# Editing a nanobody against a PhzF family protein

The nanobody covered a surface near the N-terminus of its target, a PhzF family phenazine biosynthesis protein from Pseudomonadota. The patch comprised a helix bearing charged and nonpolar side chains, with proline-containing loops on either side.

Target: MYPVPEALLKGLSIPPKEVLVNQQAYVAVYESEQEIYALASVSEQLKTLGPHDVVVTAPGHSHDFVSRYFWPANGGDEDPVTGSIHAALAPLWAERLGKRELVAFQASQRGGLLYCSVEADHVFVSGQAVQYLEGIIEVPGGG

Starting nanobody: EVQLVESGGGVVQPGGSLRLSCVASRILSDDYVMAWYRQTPGNQRDWLATIQSDGTLNYADSVKGRFTVSRDNAKNTVYLQMNSLRPEDTALYYCRDAYKNYWGQGTLVTVSS

The predicted pose of the binder on its target:
Amino acid sequence: MYPVPEALLKGLSIPPKEVLVNQQAYVAVYESEQEIYALASVSEQLKTLGPHDVVVTAPGHSHDFVSRYFWPANGGDEDPVTGSIHAALAPLWAERLGKRELVAFQASQRGGLLYCSVEADHVFVSGQAVQYLEGIIEVPGGG
Amino acid sequence: EVQLVESGGGVVQPGGSLRLSCVASRILSDDYVMAWYRQTPGNQRDWLATIQSDGTLNYADSVKGRFTVSRDNAKNTVYLQMNSLRPEDTALYYCRDAYKNYWGQGTLVTVSS
């Protein structure tokens, strides 16, 4: 979407390549995982995007894709592992990478691996060694 | 439509300096995010630095302390001052209006003896 919300650009130290949006979050897409690791958020700016959260994502080297999740409009700073947003991220990267089985890394301070399987109208998301929410993709109006 | 034109590239010896300019064809709005990138053949564009309309500056670790971004509002121009240049700084350098997603065509910097 262009022009993008001003608060999104001012709230991320590195401008995204592409911005998408869904009911949960703005999806800021970057060229490289190095940008995901290096970027800084400005919570004061990002909170003005409420009710939407912000996820930043890029293709990865050791993983199919990486992400970070910021939710200052909804009571947090950075969420260490966000299973629910992977219902949107997994279809995005499945299409762009040409894969149905994906390994995602959420690059919070703790870090977290998520295993995604994408089917026609379902996404299955599971984590390593902890319980995560099972994600279901948004179904477009019957395709 | 905004056009961005980079200039100031050239050949320079290691340890040298260059100042790149990015001139916009129209006055940039009060709500802008201008950024510098560089690209070597076969690779993605690398982000280097950002300047926002409120003066906020951000730099990639690889150039922090060596490169400085600035703006001259009267000239509608953003600058990249590059000091202590190294051979690995050889690249095509781009400016970008990230708010509207406009890119310049780039200016070549070659750092070699």

All structures and binding effects here were computed, not observed. Numbering runs sequentially along each chain, without an antibody scheme. Each round edited the incumbent, the best design so far.

## Round 1: A98→L + Y99→L

In the binder's CDR3, A98 rested on target P15, and Y99 on target P3 and L9. The predicted call was enhanced binding, and the pair was kept.

L98 reached both target L9 and P15, while L99 met target E6. The pose shifted: binder V33 moved from target L9 to K10, and binder Q44 lost target E31. Better nonpolar filling at 98 may have helped, though neither edit was tested alone.

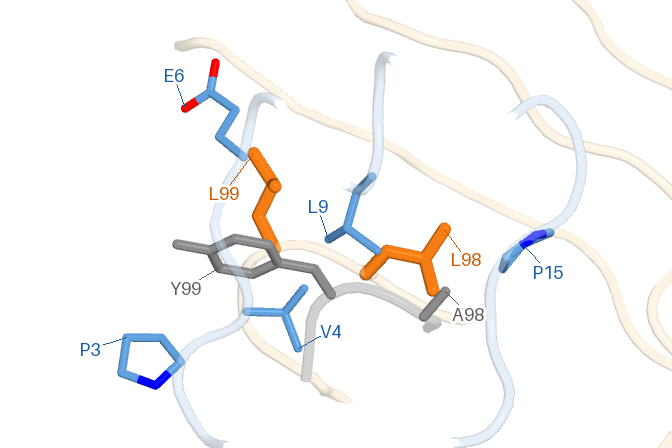
A98→L + Y99→L near target P3, E6, L9 and P15, with old side chains gray, new ones orange and target residues blue. Throughout, dashed lines are the polar contacts of just the one model drawn; a bond that most other predictions lack is treated as absent in the text.

## Round 2: Y32→F + N101→H

Binder Y32 in CDR1 had no steady contact, and N101 in CDR3 grazed target Y2. With both edits, the complex was predicted to be far less stable. No reliable pose emerged, which such sparse contacts did not explain.

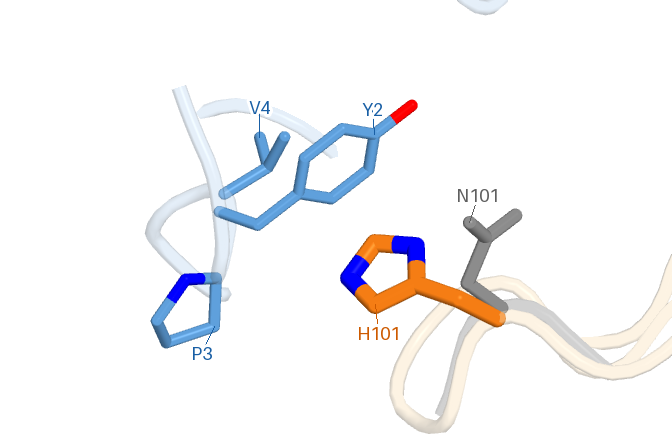
N101→H overlaid on the earlier pose, near target Y2, P3 and V4.

## Round 3: N58→A + L98→V

Binder N58 in CDR2 lay against target S13, and L98 against target L9 and P15. The expectation was weaker binding. Both positions kept their partners, while at target K10, binder Q52 gained a backbone hydrogen bond and V33 lost contact. The smaller side chains perhaps fitted less snugly.

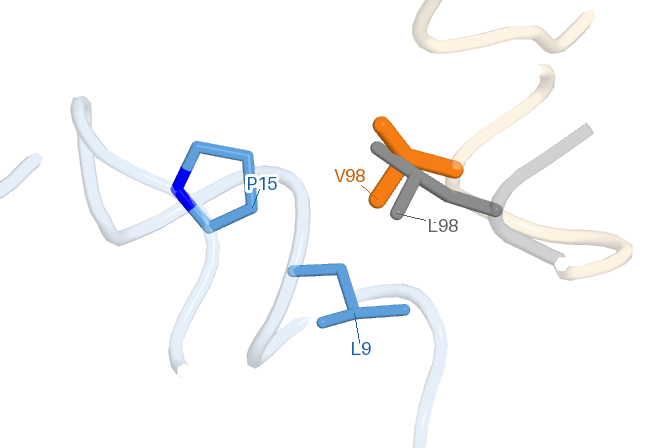
L98→V beside target L9 and P15.

## Round 4: N58→Y + L99→K

Binder N58 touched target S13, and L99 touched target E6. The incumbent was predicted to remain much the better binder. The variant had no dependable pose, so any attraction between the lysine and target E6 apparently fell short.

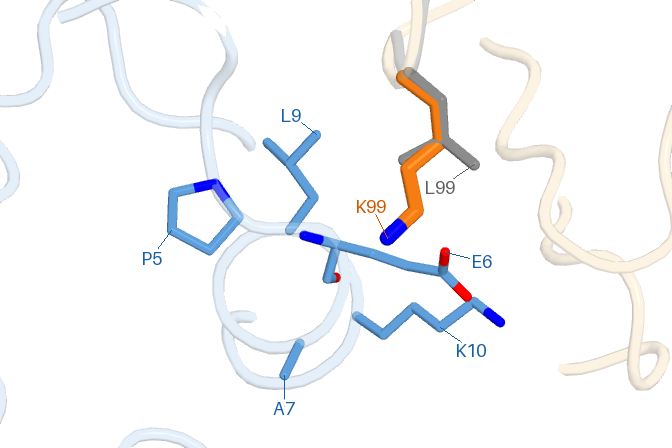
L99→K overlaid on the earlier pose, near target E6, L9 and K10.

## Round 5: S53→M + L98→I

Binder S53 in CDR2 lacked a steady partner, while L98 spanned target L9 and P15. The prediction was sharply reduced binding, with no trustworthy pose. Isoleucine's earlier branching or methionine's bulk could have been responsible.

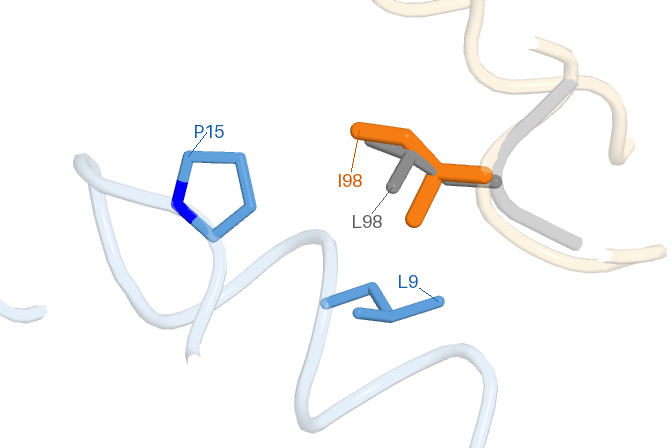
L98→I overlaid on the earlier pose, beside target L9 and P15.

## Round 6: T56→S

Binder T56 in CDR2 made no lasting target contact. With serine there, the modelled complex was less stable. S56 made none either, leaving the decline unexplained.

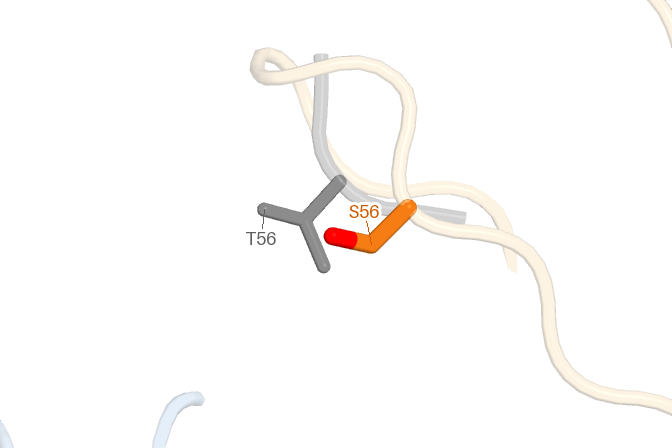
T56→S, with no target residue close enough to draw.

## Round 7: D31→F + N58→D

Binder D31 in CDR1 formed a salt bridge with target K10 but sat near the like-charged target E6; binder N58 touched target S13. The pair was expected to weaken binding greatly, and no convincing pose was found. The lost bridge, the added ring or the new charge may have contributed.

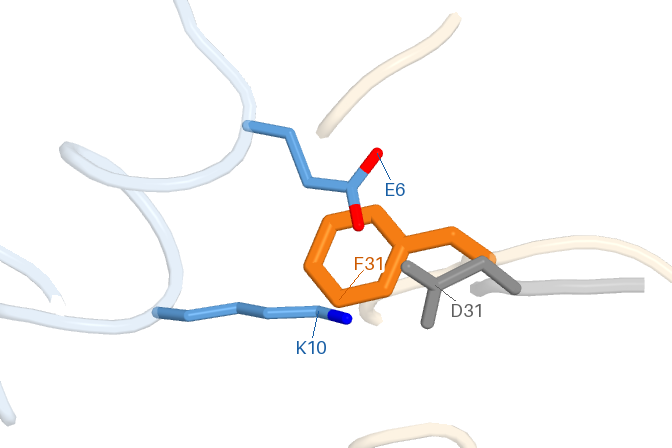
D31→F overlaid on the earlier pose, near target E6 and K10.

## Round 8: N58→F

Binder N58 still leaned on target S13. The variant roughly matched the incumbent in predicted binding and was not kept. F58 retained that contact, binder W47 joined it, and binder Q52 hydrogen-bonded to the target K10 backbone. The site seemed to tolerate a ring without rewarding it.

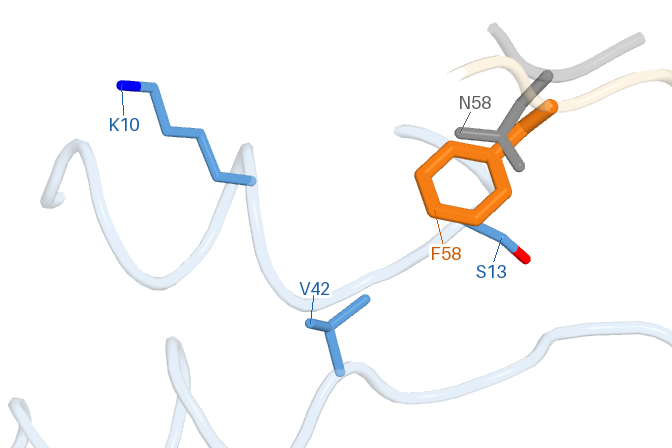
N58→F near target K10, S13 and V42.

## Round 9: L98→F

Binder L98 bridged target L9 and P15. Here the predicted call was greatly reduced binding, without a credible pose. Phenylalanine is also hydrophobic, so its size or flat shape probably suited this spot poorly.

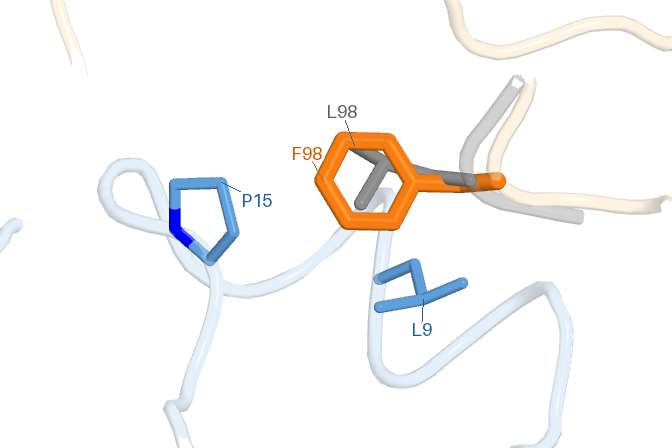
L98→F overlaid on the earlier pose, beside target L9 and P15.

## Round 10: N58→F + N101→S

Binder N58 met target S13, and N101 brushed target Y2. Together the edits gave a less stable computed complex. F58 touched target S13 and V42, while S101 had no steady partner. Since N58→F alone had been about neutral, the shorter side chain at 101 was the likelier cause.

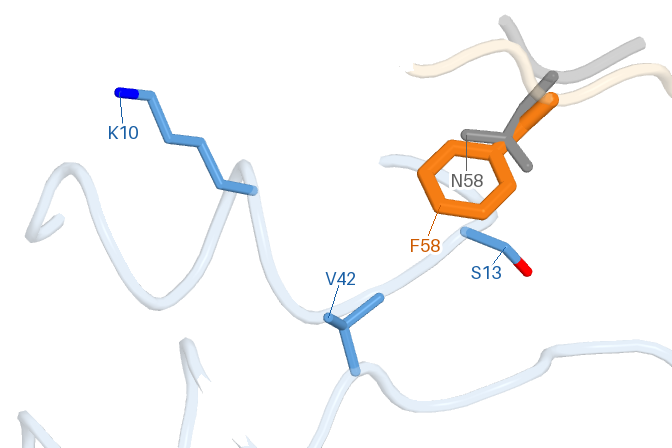
N58→F near target K10, S13 and V42.

## Round 11: D31→T + Q52→F

Binder D31 lay between attraction to target K10 and repulsion from target E6, and Q52 in CDR2 rested on target K10. The pair was expected to strengthen binding and was carried forward.

T31 made no steady contact, but F52 covered target E6, L9 and K10. In the shifted pose, binder S53 and V33 engaged target E6, and binder Q44 regained target E31. Binder contacts from V33, W47 and N58 to target K10, I14 and S13, respectively, disappeared. The ring plausibly suited the helix's leucine and the carbon stems of its charged neighbors, though removing the repulsion may also have mattered.

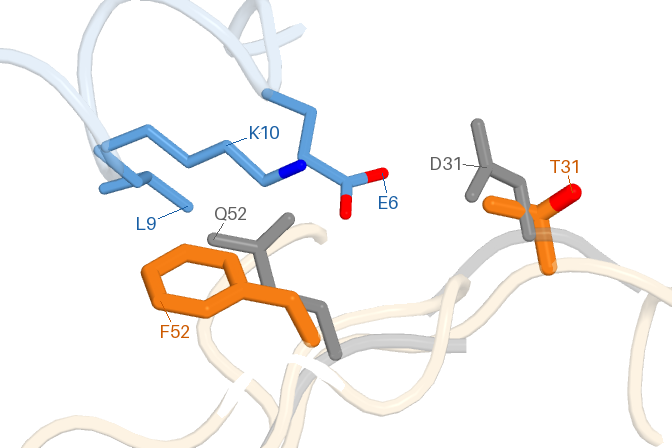
D31→T + Q52→F near target E6, L9 and K10, with the old binder overlaid on the new pose.

## Round 12: S53→R + D54→H

In CDR2, binder S53 hydrogen-bonded to target E6 through backbone and side chain. Binder D54, also near that glutamate, formed a salt bridge with target K10. The incumbent was predicted to bind far better than this variant, which had no reliable pose. Losing the hydroxyl and the acid probably disrupted the polar pairing with the helix.

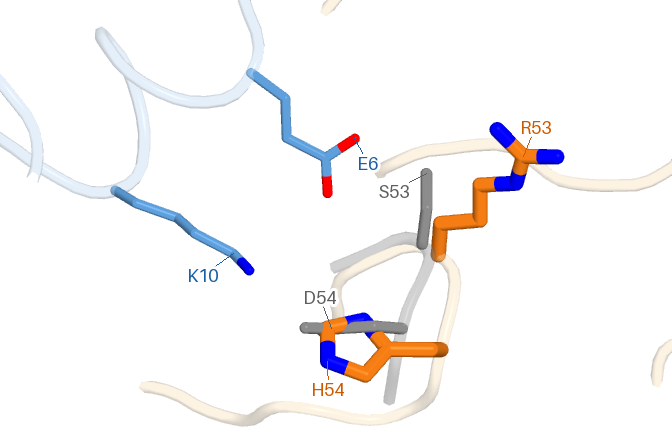
S53→R + D54→H overlaid on the earlier pose, near target E6 and K10.

## Round 13: V33→L + R96→K

Binder V33 in CDR1 touched target E6, and R96 in CDR3 hydrogen-bonded to the backbone of target P16 and K17. Predicted binding fell steeply. L33 met target L9 instead, and K96 only skimmed arginine's former partners. Lysine kept the charge but likely lacked the reach and multiple donors needed, although L33 may have shared the blame.

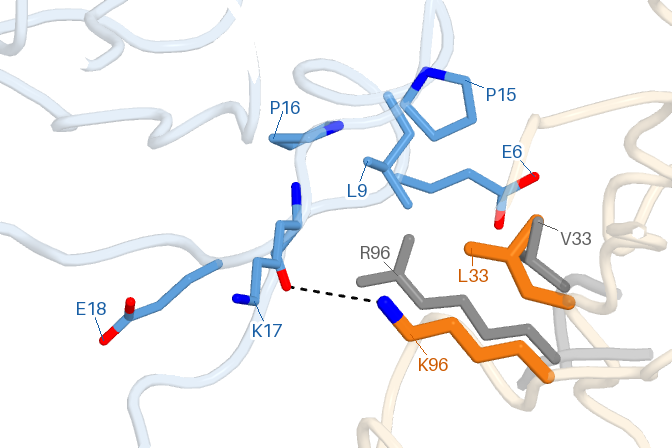
V33→L + R96→K near target E6, L9, P16 and K17.

## Round 14: N101→W

Binder N101 now grazed target K17. With tryptophan, the complex was predicted to be less stable. W101 reached target V4 and V19, but binder R96 lost its bond to the target P16 backbone. The new packing apparently did not repay that loss.

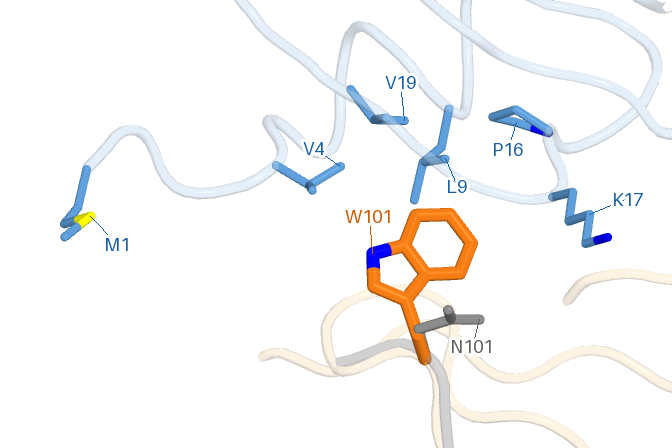
N101→W near target V4, P16, K17 and V19.

## Round 15: T50→S + T56→S

In CDR2, binder T50 and T56 lightly touched target P15 and K10, respectively. The edits were expected to leave binding about unchanged, and the incumbent stayed. Both serines kept those faint contacts, and binder D54 no longer crowded target E6. The methyl groups seemed to matter little here, although T56→S alone had cost the earlier design.

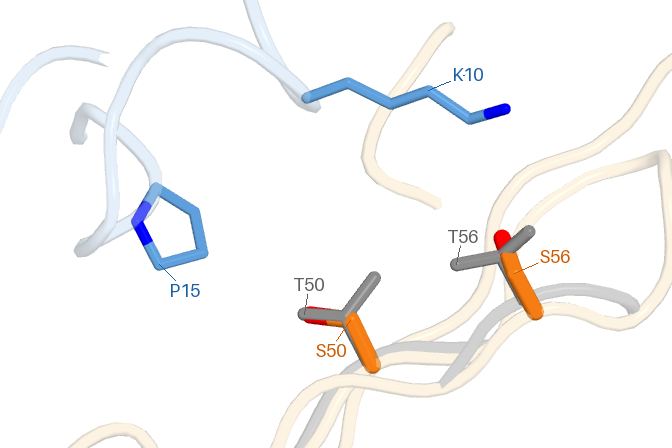
T50→S + T56→S near target K10 and P15.

## Round 16: F52→Q + L98→R

Binder F52 covered target E6, L9 and K10, while L98 lay on target L9 and P15. The incumbent remained far ahead in predicted binding, and the variant had no dependable pose. Both edits put polar groups near target L9, probably spoiling its nonpolar cover.

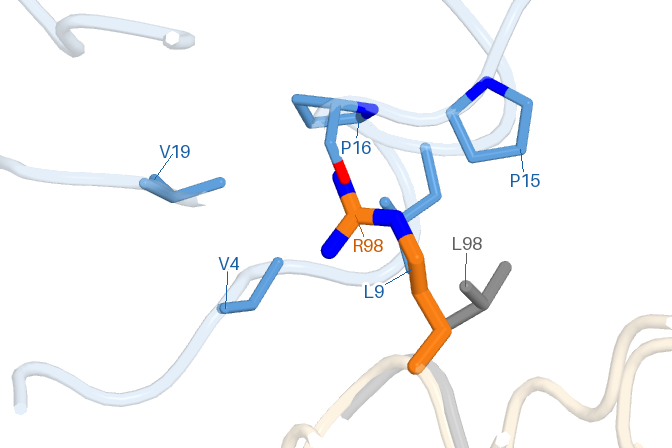
L98→R overlaid on the earlier pose, near target V4, L9, P15 and V19.

## Round 17: K100→Y

Binder K100 in CDR3 had no steady partner. The predicted call was enhanced binding, and the edit was kept. Y100 settled on target P3, binder L99 formed a backbone-to-backbone hydrogen bond with target V4, and binder N101 packed against and hydrogen-bonded to target Y2. Aromatic rings pair well with proline, and this one may have steadied CDR3 along the target's N-terminus.

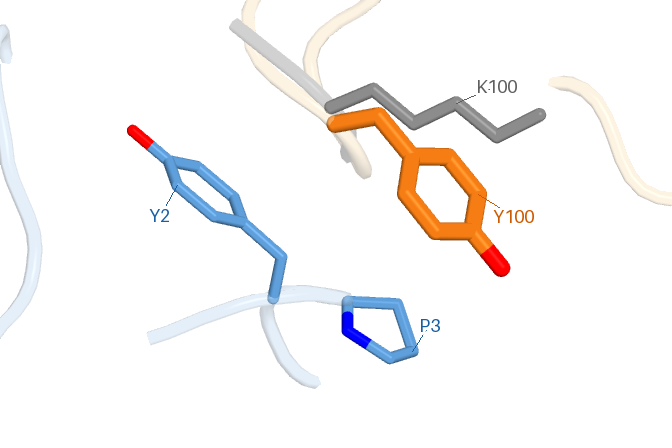
K100→Y beside target Y2 and P3.

## The resulting design

The best design carried D31→T + Q52→F + A98→L + Y99→L + K100→Y. It was predicted to bind far better than the start, with a confidently modelled interface.

Final nanobody: EVQLVESGGGVVQPGGSLRLSCVASRILSDTYVMAWYRQTPGNQRDWLATIFSDGTLNYADSVKGRFTVSRDNAKNTVYLQMNSLRPEDTALYYCRDLLYNYWGQGTLVTVSS

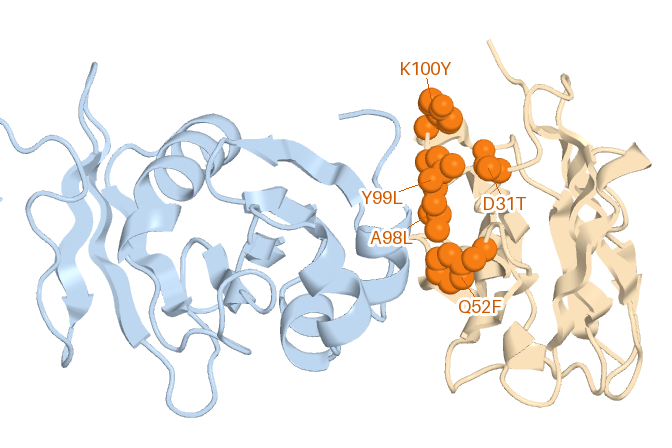
The whole final complex, with the target pale blue, the binder pale orange and side chains that differ from the start as orange spheres.

## What this target wants

The predictions favored nonpolar cover over target L9 and P15, supplied by binder V33, W47, F52 and L98. Around this they favored a small hydroxyl at binder 53 for target E6, an acid at 54 for target K10, and arginine at 96 for the target P16 and K17 backbone. Along the target's N-terminus, they favored binder Y100 on P3, the L99 backbone paired with V4, and N101 against Y2.

They argued against phenylalanine at binder 98 and tryptophan or serine at 101. Valine, isoleucine or arginine at 98, and replacements at 33, 53, 54 and 96, also fared poorly, but only in paired edits. Extra contacts alone, as at binder 58, did not ensure better predicted binding.